# Sequence variants of a nanobody designed against Bacillus subtilis YxkA

The target is YxkA, an uncharacterized protein from Bacillus subtilis. The site considered here consists mostly of loops, with smaller contributions from strand and helix.

Target sequence: MNIYVEANPYLHDKYSKYADEKYKREGNPFVSFPIHFDDIPSGAKTLALTFIDHDAIPVCGFSWIHWTAANIPAYIGELPEHASEERQDLMIQGQNSFASPLAGSNDPKVIHQYCGPTPPDKDHAYTLTVYALDAELNLQPGFYLNELYQEMKEHILAETSIELLARV

Starting binder, a 121-residue nanobody (VHH): EVQLVESGGGVVQPGRSLRLSCAASGFTLSEYEMHWVRQAPGKGLEWIGNIFFSGRTKYNPSLKSLVTISRDDSTNTLYLQMNSLRAEDTAIYYCAREIFEPIASDRLGYWGKGTLVTVSS

Here is the predicted structure of the unmutated complex.
Amino acid sequence: MNIYVEANPYLHDKYSKYADEKYKREGNPFVSFPIHFDDIPSGAKTLALTFIDHDAIPVCGFSWIHWTAANIPAYIGELPEHASEERQDLMIQGQNSFASPLAGSNDPKVIHQYCGPTPPDKDHAYTLTVYALDAELNLQPGFYLNELYQEMKEHILAETSIELLARV
Amino acid sequence: EVQLVESGGGVVQPGRSLRLSCAASGFTLSEYEMHWVRQAPGKGLEWIGNIFFSGRTKYNPSLKSLVTISRDDSTNTLYLQMNSLRAEDTAIYYCAREIFEPIASDRLGYWGKGTLVTVSS
Repeated sequence: MNIYVEANPYLHDKYSKYADEKYKREGNPFVSFPIHFDDIPSGAKTLALTFIDHDAIPVCGFSWIHWTAANIPAYIGELPEHASEERQDLMIQGQNSFASPLAGSNDPKVIHQYCGPTPPDKDHAYTLTVYALDAELNLQPGFYLNELYQEMKEHILAETSIELLARV
Repeated sequence: EVQLVESGGGVVQPGRSLRLSCAASGFTLSEYEMHWVRQAPGKGLEWIGNIFFSGRTKYNPSLKSLVTISRDDSTNTLYLQMNSLRAEDTAIYYCAREIFEPIASDRLGYWGKGTLVTVSS
């Protein structure tokens, strides 16, 4: 299984810190990048994804969750640009770290969708992981990352990670 | 109601080109992944290629140099351009739409009725 996101070498500004203000909510980029999927395992029913900043650990003490999604149709081929908000019919989405007391957002359009990279100190590598699953997961919108991991147990057919750079 | 109607088939001489059309109604083409598939007489279905949301295309490796898939969003029409046609390209040509249901047993759930292409001298 392969995944591809256009970057050269950085994630495009539209999806990250230097996005135009019209593409930001509470200072957070809200336009999700397109994702292309290839070589999905036979027997896959759904995809799930996580988008996590492990380079946030030196900044705040823990990894920062920017996006989680599940129940994406396995044979979709790609997620289009802005799918997080404009194509919610293609997925269910979890709560990201912007709901934490450190960020303090309670806007569902910030905390239950893609919230783009805004590295504060230096370039960060954001880990996009896609899971191919043999089942639809029993999750509700706003699910937590630990609930996603629990539901994926025994259903993972393939797992692929790529790092996406965002500039300071 | 979802409908797909293929047209542009007929009798064509070997070595010629032909463009097939697929008129879609009841949905917006650019919101789905669309496919072309053909069936030669007495043969099984052969996947030709698809077009993604972005307009990117993917083709059967055996046909890649001979075919081009495109779409016109203003007319909600899908196209298959075929070049250097051979007798072995004689088939019924179908357009089909991807089903975005996680549990669906078949990923292509909506099909047109097909258009016959006969390559003959």

All structures, and all effects of edits on binding, are computed rather than measured. Residues are numbered sequentially along each chain, not by an antibody scheme. Each variant is made from and compared with the parent sequence, the best design so far. Initially this is the starting binder, which the model cannot place reliably on the target.

(1) The edits F52→Y/F100→Y/I103→G add hydroxyls to rings in CDR2 and CDR3 and remove a CDR3 side chain. None of the original residues has assignable contacts. The variant is less likely to bind, by the model. Its placement is also uncertain, so contacts offer no explanation, and the starting sequence is kept.

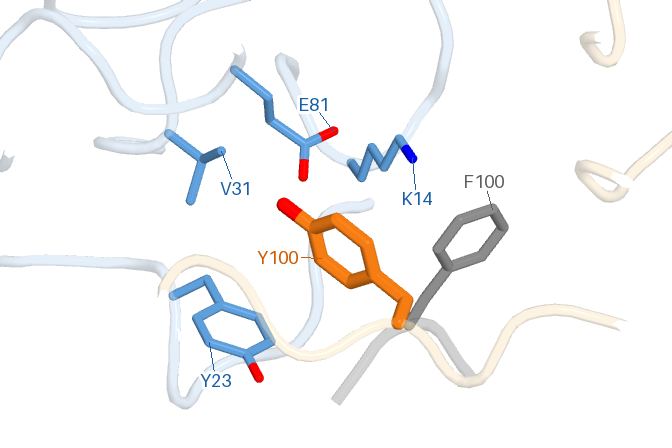
F100→Y, with the old binder superposed on the new pose, the old side chain gray, the new one orange, and target K14, Y23, V31 and E81 blue. Only one of the repeated predictions is pictured each time, with dashes for its possible hydrogen bonds; the text goes by what most predictions agree on, which may be fewer bonds.

(2) E33→S/P102→L replaces an acid in CDR1 and a proline in CDR3, again without known partners. Predicted affinity rises, and the variant becomes the parent sequence. L102 lies against target T46, N71, P73 and E136, while S33 makes no consistent contact. Either the added hydrophobic surface or the removal of a charge could help; this comparison does not separate them.

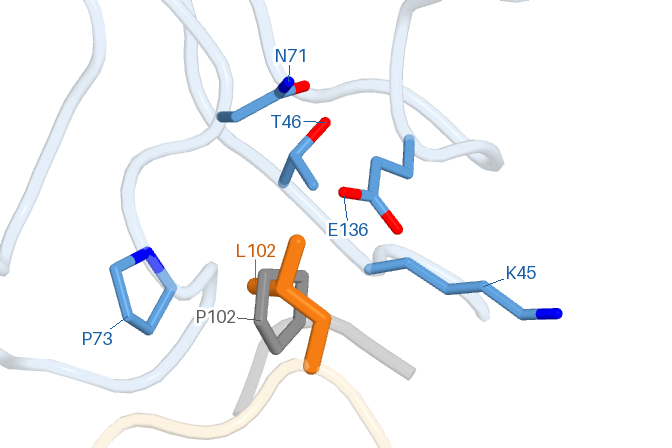
P102→L with target K45, T46, N71, P73 and E136.

(3) F52→Y adds a hydroxyl to the CDR2 ring that rests on target G77 and E78. The edit is predicted to be damaging and is not kept. Y52 has the same partners, but binder F53 loses target I76 and binder L102 loses target P73, suggesting a small shift in how this binder sits.

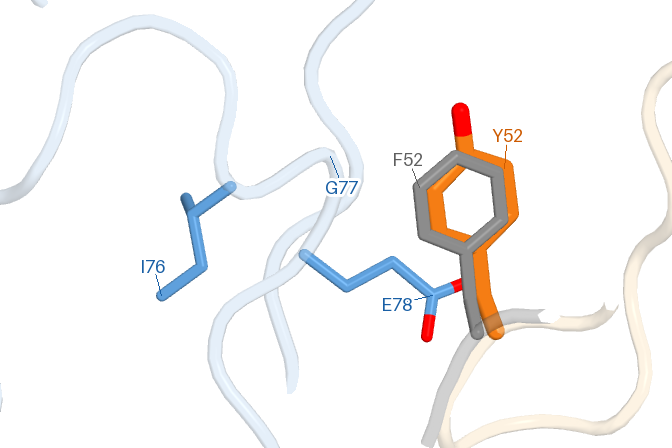
F52→Y beside target I76, G77 and E78.

(4) F100→Y makes the same substitution in CDR3, where the ring meets the hydrophobic target residues P73, I76 and L90. Predicted affinity rises sharply, and the edit is carried forward. Y100 retains these partners and adds target Y75. Tyrosine probably suits a patch that is largely nonpolar but has a polar edge.

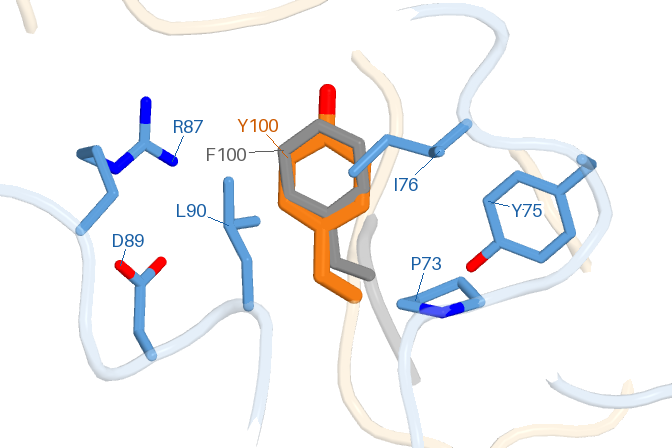
F100→Y among target P73, Y75, I76 and L90.

(5) R56→Y/R107→V replaces two arginines. In CDR2, R56 forms salt bridges with target D38 and E78; in CDR3, R107 lies against target Y75 and hydrogen-bonds to its backbone. The edits are predicted to destabilize the complex greatly and are discarded. No reliable binding mode remains. Tyrosine cannot form salt bridges, nor can a valine side chain donate a hydrogen bond, so either loss may matter.

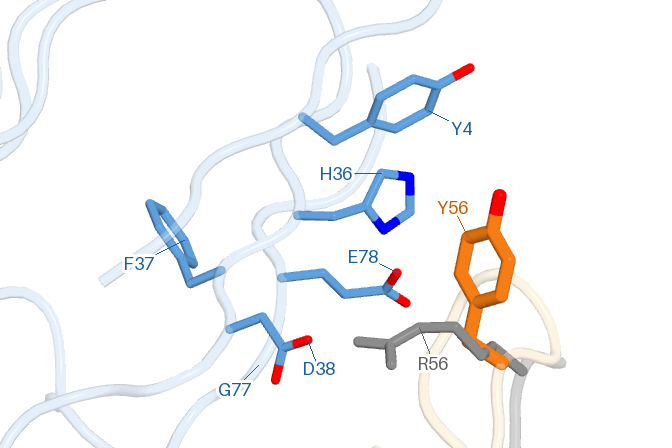
R56→Y near target H36, D38, G77 and E78.

(6) R56→Q/R107→L puts a neutral amide at the position facing target D38 and E78, and leucine at the one facing target Y75. By the model, this variant is far less likely to bind, and the parent sequence stands. Its position on the target is unresolved. A need for positive charge would fit both arginine variants, although neither isolates one position.

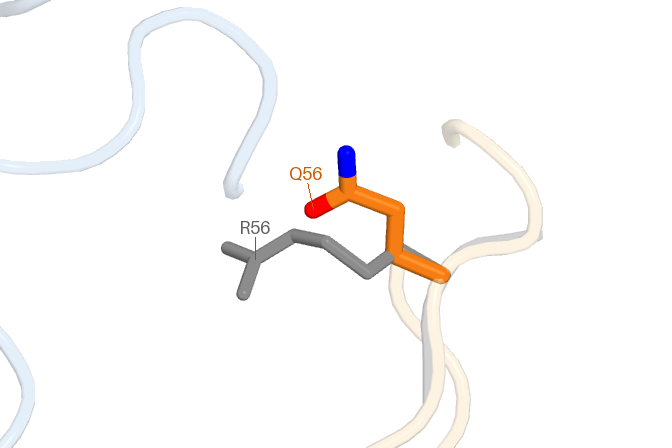
R56→Q, with the old binder superposed on the new pose and no target residue near enough to draw.

(7) E98→M exchanges a CDR3 glutamate that touches target Y75 for an uncharged side chain of similar length. Predicted affinity falls steeply, so E98 stays. The model no longer settles on a complex. Methionine could supply simple packing, which suggests that the carboxylate has another role, perhaps in shaping CDR3.

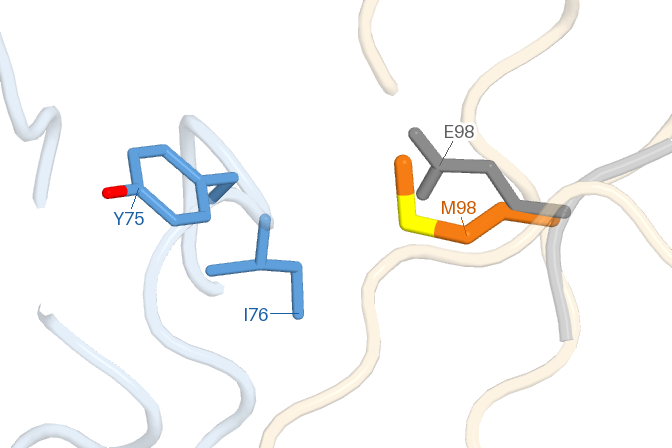
E98→M beside target Y75 and I76.

(8) E101→S/L102→P alters adjacent CDR3 residues: E101 has no regular partner, whereas L102 contacts target T46, N71, P73 and E136. The pair is predicted to be strongly damaging and is dropped. S101 grazes target P73, and P102 keeps only target N71 and P73. Target I76 passes from binder F53 to F52, while binder E98 and I99 both lose target Y75. The edits may therefore displace the preceding stretch of CDR3.

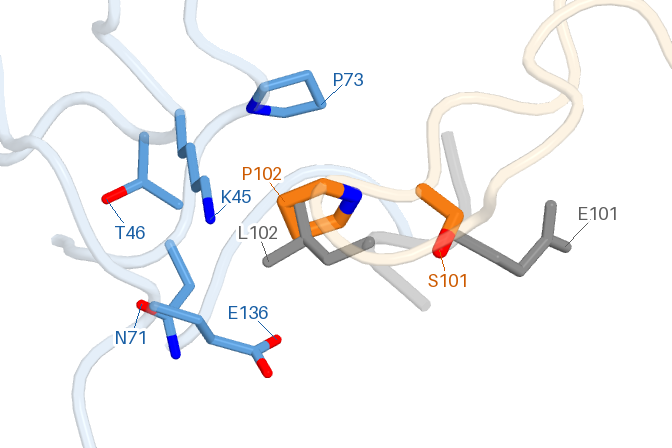
E101→S/L102→P with target T46, N71, P73 and E136.

(9) E31→D/I99→D/L102→P combines the same leucine replacement with edits to E31 and I99, which make backbone hydrogen bonds to target R87 and Y75, respectively. Predicted affinity falls, and the parent sequence is unchanged. Both aspartates preserve those bonds, as main-chain interactions allow, and binder F52 gains target I76. P102 retains target N71 and E136 but not T46 or P73, a plausible source of the decline.

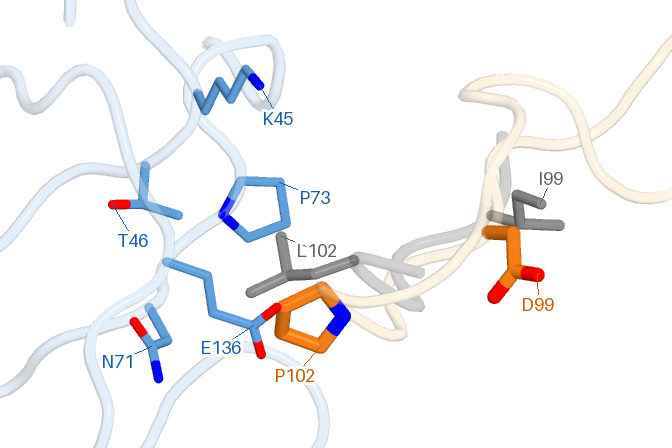
I99→D/L102→P with target T46, N71, P73 and E136.

(10) F52→Y/F53→K/I99→M changes the ring on target G77 and E78, the adjacent ring on target I76, E78 and P80, and the residue whose backbone bonds to target Y75. The model rates binding as much less likely, and the edits are set aside. New contacts cannot be assigned with confidence. Lysine is probably a poor substitute for a ring against isoleucine and proline, but its effect is not isolated.

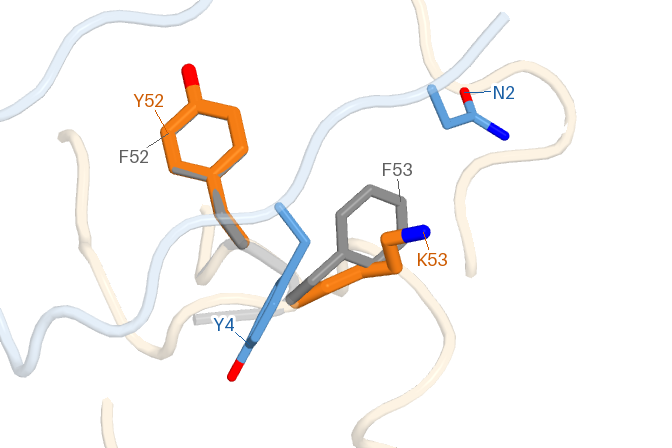
F52→Y/F53→K near target N2 and Y4, with the old binder superposed on the new pose.

(11) L102→P alone replaces the leucine lying against target T46, N71, P73 and E136. It is predicted to destabilize the complex markedly and is not adopted. P102 reaches only target T46 and P73, and binder E98, I99 and Y100 all lose target Y75. New contacts, from binder F52 to target I76 and a salt bridge from binder K58 to target D38, apparently do not compensate. In this loop sequence, proline's restricted backbone may pull CDR3 out of position.

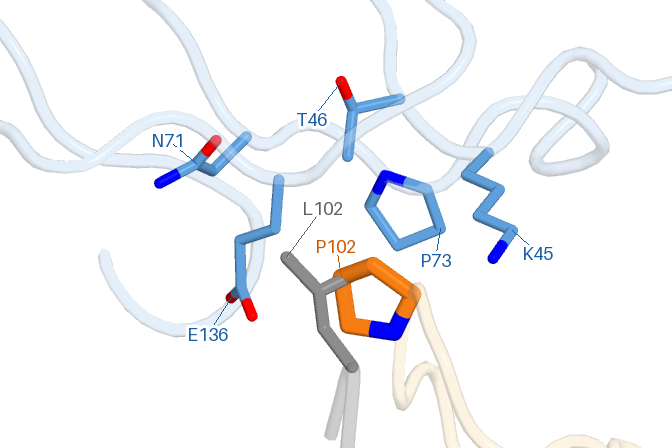
L102→P with target K45, T46, N71, P73 and E136.

(12) F52→N/F53→R/E98→Y puts polar residues in place of the CDR2 rings covering target I76, G77, E78 and P80, and a ring in place of the acid beside target Y75. A large fall in predicted affinity leaves the parent sequence in place. The variant has no dependable orientation. Lost aromatic packing and the missing carboxylate could each contribute.

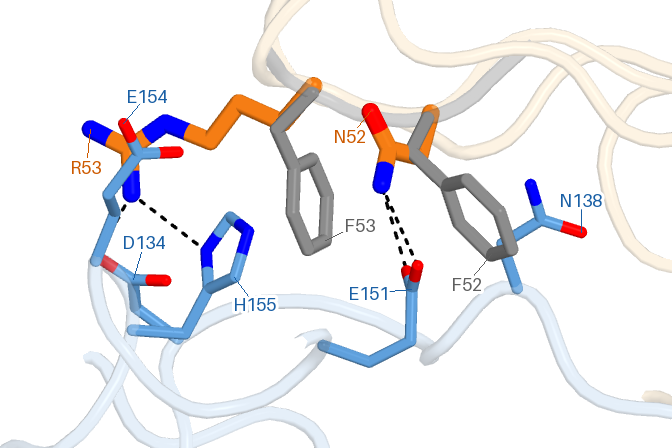
F52→N/F53→R near target D134, N138, E151, E154 and H155, with the old binder superposed on the new pose.

(13) E98→L substitutes a branched hydrophobic residue for the glutamate next to target Y75. The edit is predicted to be severely damaging and is rejected. As with methionine and tyrosine, no well-defined complex results. This supports a need for charge or polarity here, although the packing contact alone does not explain it.

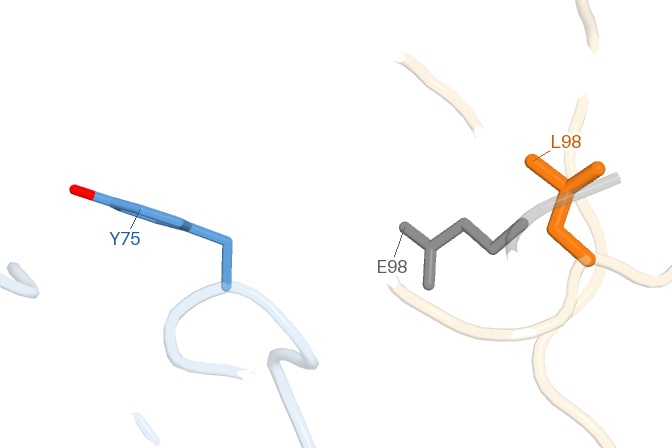
E98→L beside target Y75.

(14) F52→Y/L102→P/I103→G edits the ring on target G77 and E78, the leucine on target T46, N71, P73 and E136, and an isoleucine with no persistent contact. The combination is predicted to be slightly advantageous and becomes the parent sequence. Y52 keeps the ring's partners, and binder F53 gains target L90. P102 only brushes target E136, but G103 forms a backbone hydrogen bond to it. A flexible glycine may let the loop accommodate the preceding proline.

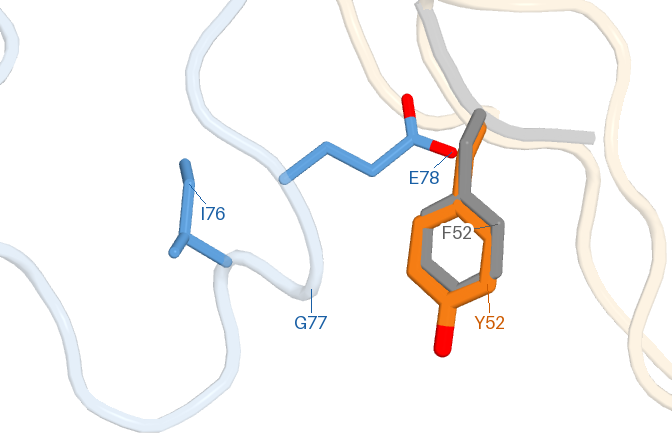
F52→Y with target I76, G77 and E78.

(15) Y52→F removes the hydroxyl from the ring over target G77 and E78. The edit is predicted to be tolerated, with essentially no change, and the parent sequence keeps Y52. F52 makes the same contacts, so the ring seems to be what matters, and the cost of tyrosine in variant 3 appears to depend on context. This sequence differs from variant 11 only by I103→G, which points to glycine as the edit that offsets P102.

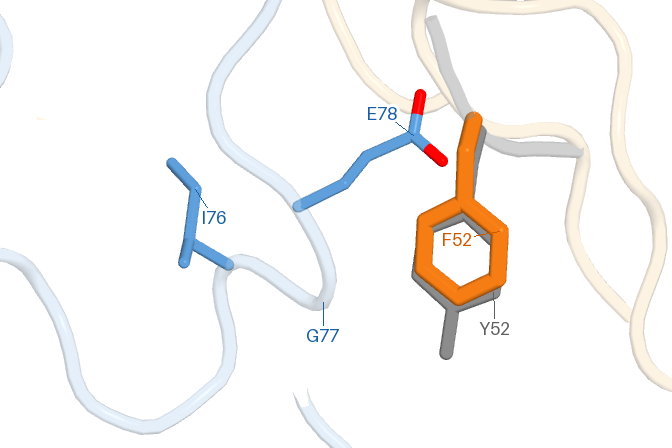
Y52→F beside target I76, G77 and E78.

(16) Y52→L/R56→Q/Y100→H spans CDR2 and CDR3. Y52 rests on target G77 and E78; R56 pairs with target D38 and E78 and bonds to the backbone of target G77; Y100 contacts target P73, Y75, I76 and L90. Modelled affinity drops sharply, and none of the edits is retained. The binder cannot be placed with confidence. Reduced packing surface and lost charge are both plausible causes.

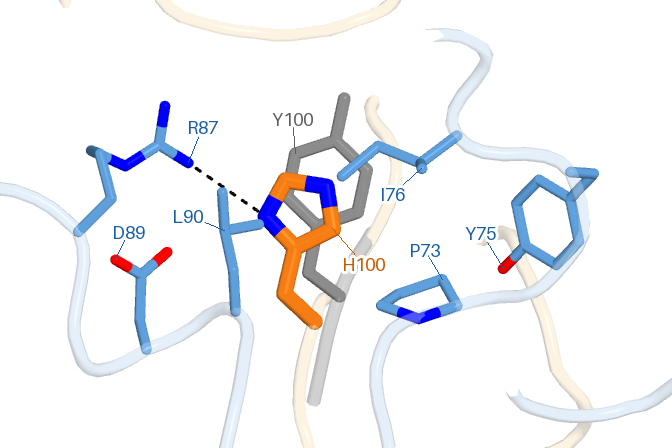
Y100→H among target P73, Y75, I76 and L90.

(17) Y100→F removes only the hydroxyl from the residue against target P73, Y75, I76 and L90. The complex is predicted to be greatly destabilized, so Y100 stays. F100 holds only target I76 and L90. Binder E101 gains a backbone hydrogen bond to target Y75, but binder R56 leaves target D38, G77 and E78 for target H36. Together with variant 4, this suggests that the hydroxyl helps to seat the binder as a whole.

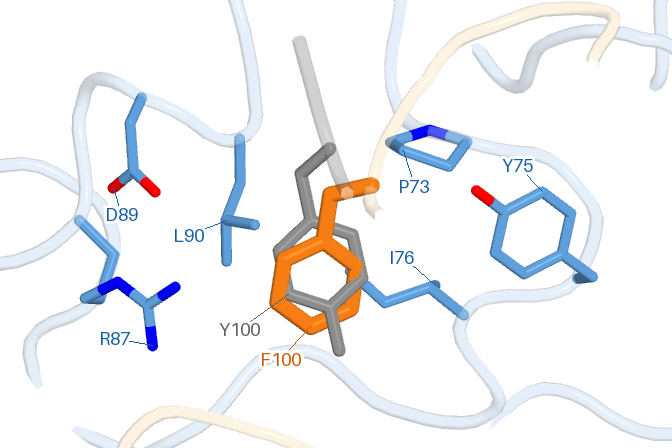
Y100→F with target P73, Y75, I76, R87, D89 and L90.

The best design overall is variant 14, which differs from the start by E33→S/F52→Y/F100→Y/I103→G. By the model it is far more likely to bind than the start, and its interface is confidently predicted.

Final sequence: EVQLVESGGGVVQPGRSLRLSCAASGFTLSEYSMHWVRQAPGKGLEWIGNIYFSGRTKYNPSLKSLVTISRDDSTNTLYLQMNSLRAEDTAIYYCAREIYEPGASDRLGYWGKGTLVTVSS

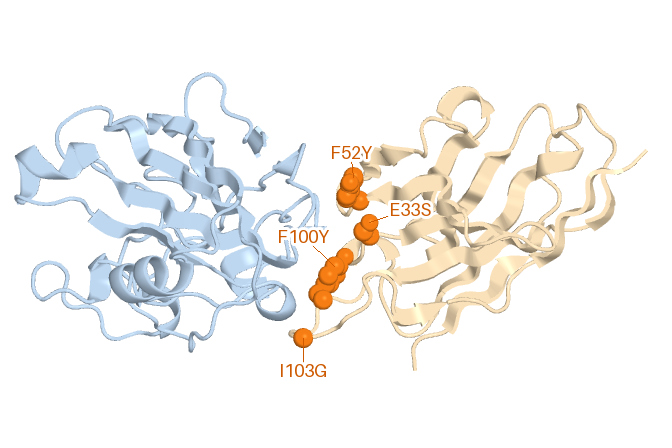
The whole final complex, with the target pale blue, the binder pale orange, and side chains that differ from the start as orange spheres.

The predictions favor a binder that holds the target loop from P73 to P80 with both CDR2 and CDR3. In CDR3, they favor tyrosine over phenylalanine at position 100, against target P73, Y75, I76 and L90, and glutamate over hydrophobic residues at 98. Binder E98, R107 and the backbone of I99 join Y100 around target Y75.

In CDR2, the favored arrangement has an aromatic ring at 52 over target G77 and E78, with phenylalanine and tyrosine about equal in the final design. Binder F53 covers target I76, E78, P80 and L90, binder S54 hydrogen-bonds to target E78, and binder R56 pairs with target D38 and E78. Support for F53, R56 and R107 comes only from contacts and combined edits, and S54 is never varied. CDR1 adds a backbone hydrogen bond from E31 to target R87.

Binder positions without side-chain contacts also matter to the model. Variant 1 differs from the final design only in having E33, so serine is strongly favored there, for reasons the contacts do not show. Position 102 is best served by leucine, or by proline when glycine follows and bonds to target E136. The predictions argue against proline at 102 beside I103, hydrophobic replacement of E98, loss of the Y100 hydroxyl, and combinations that remove the CDR2 rings or the interface arginines.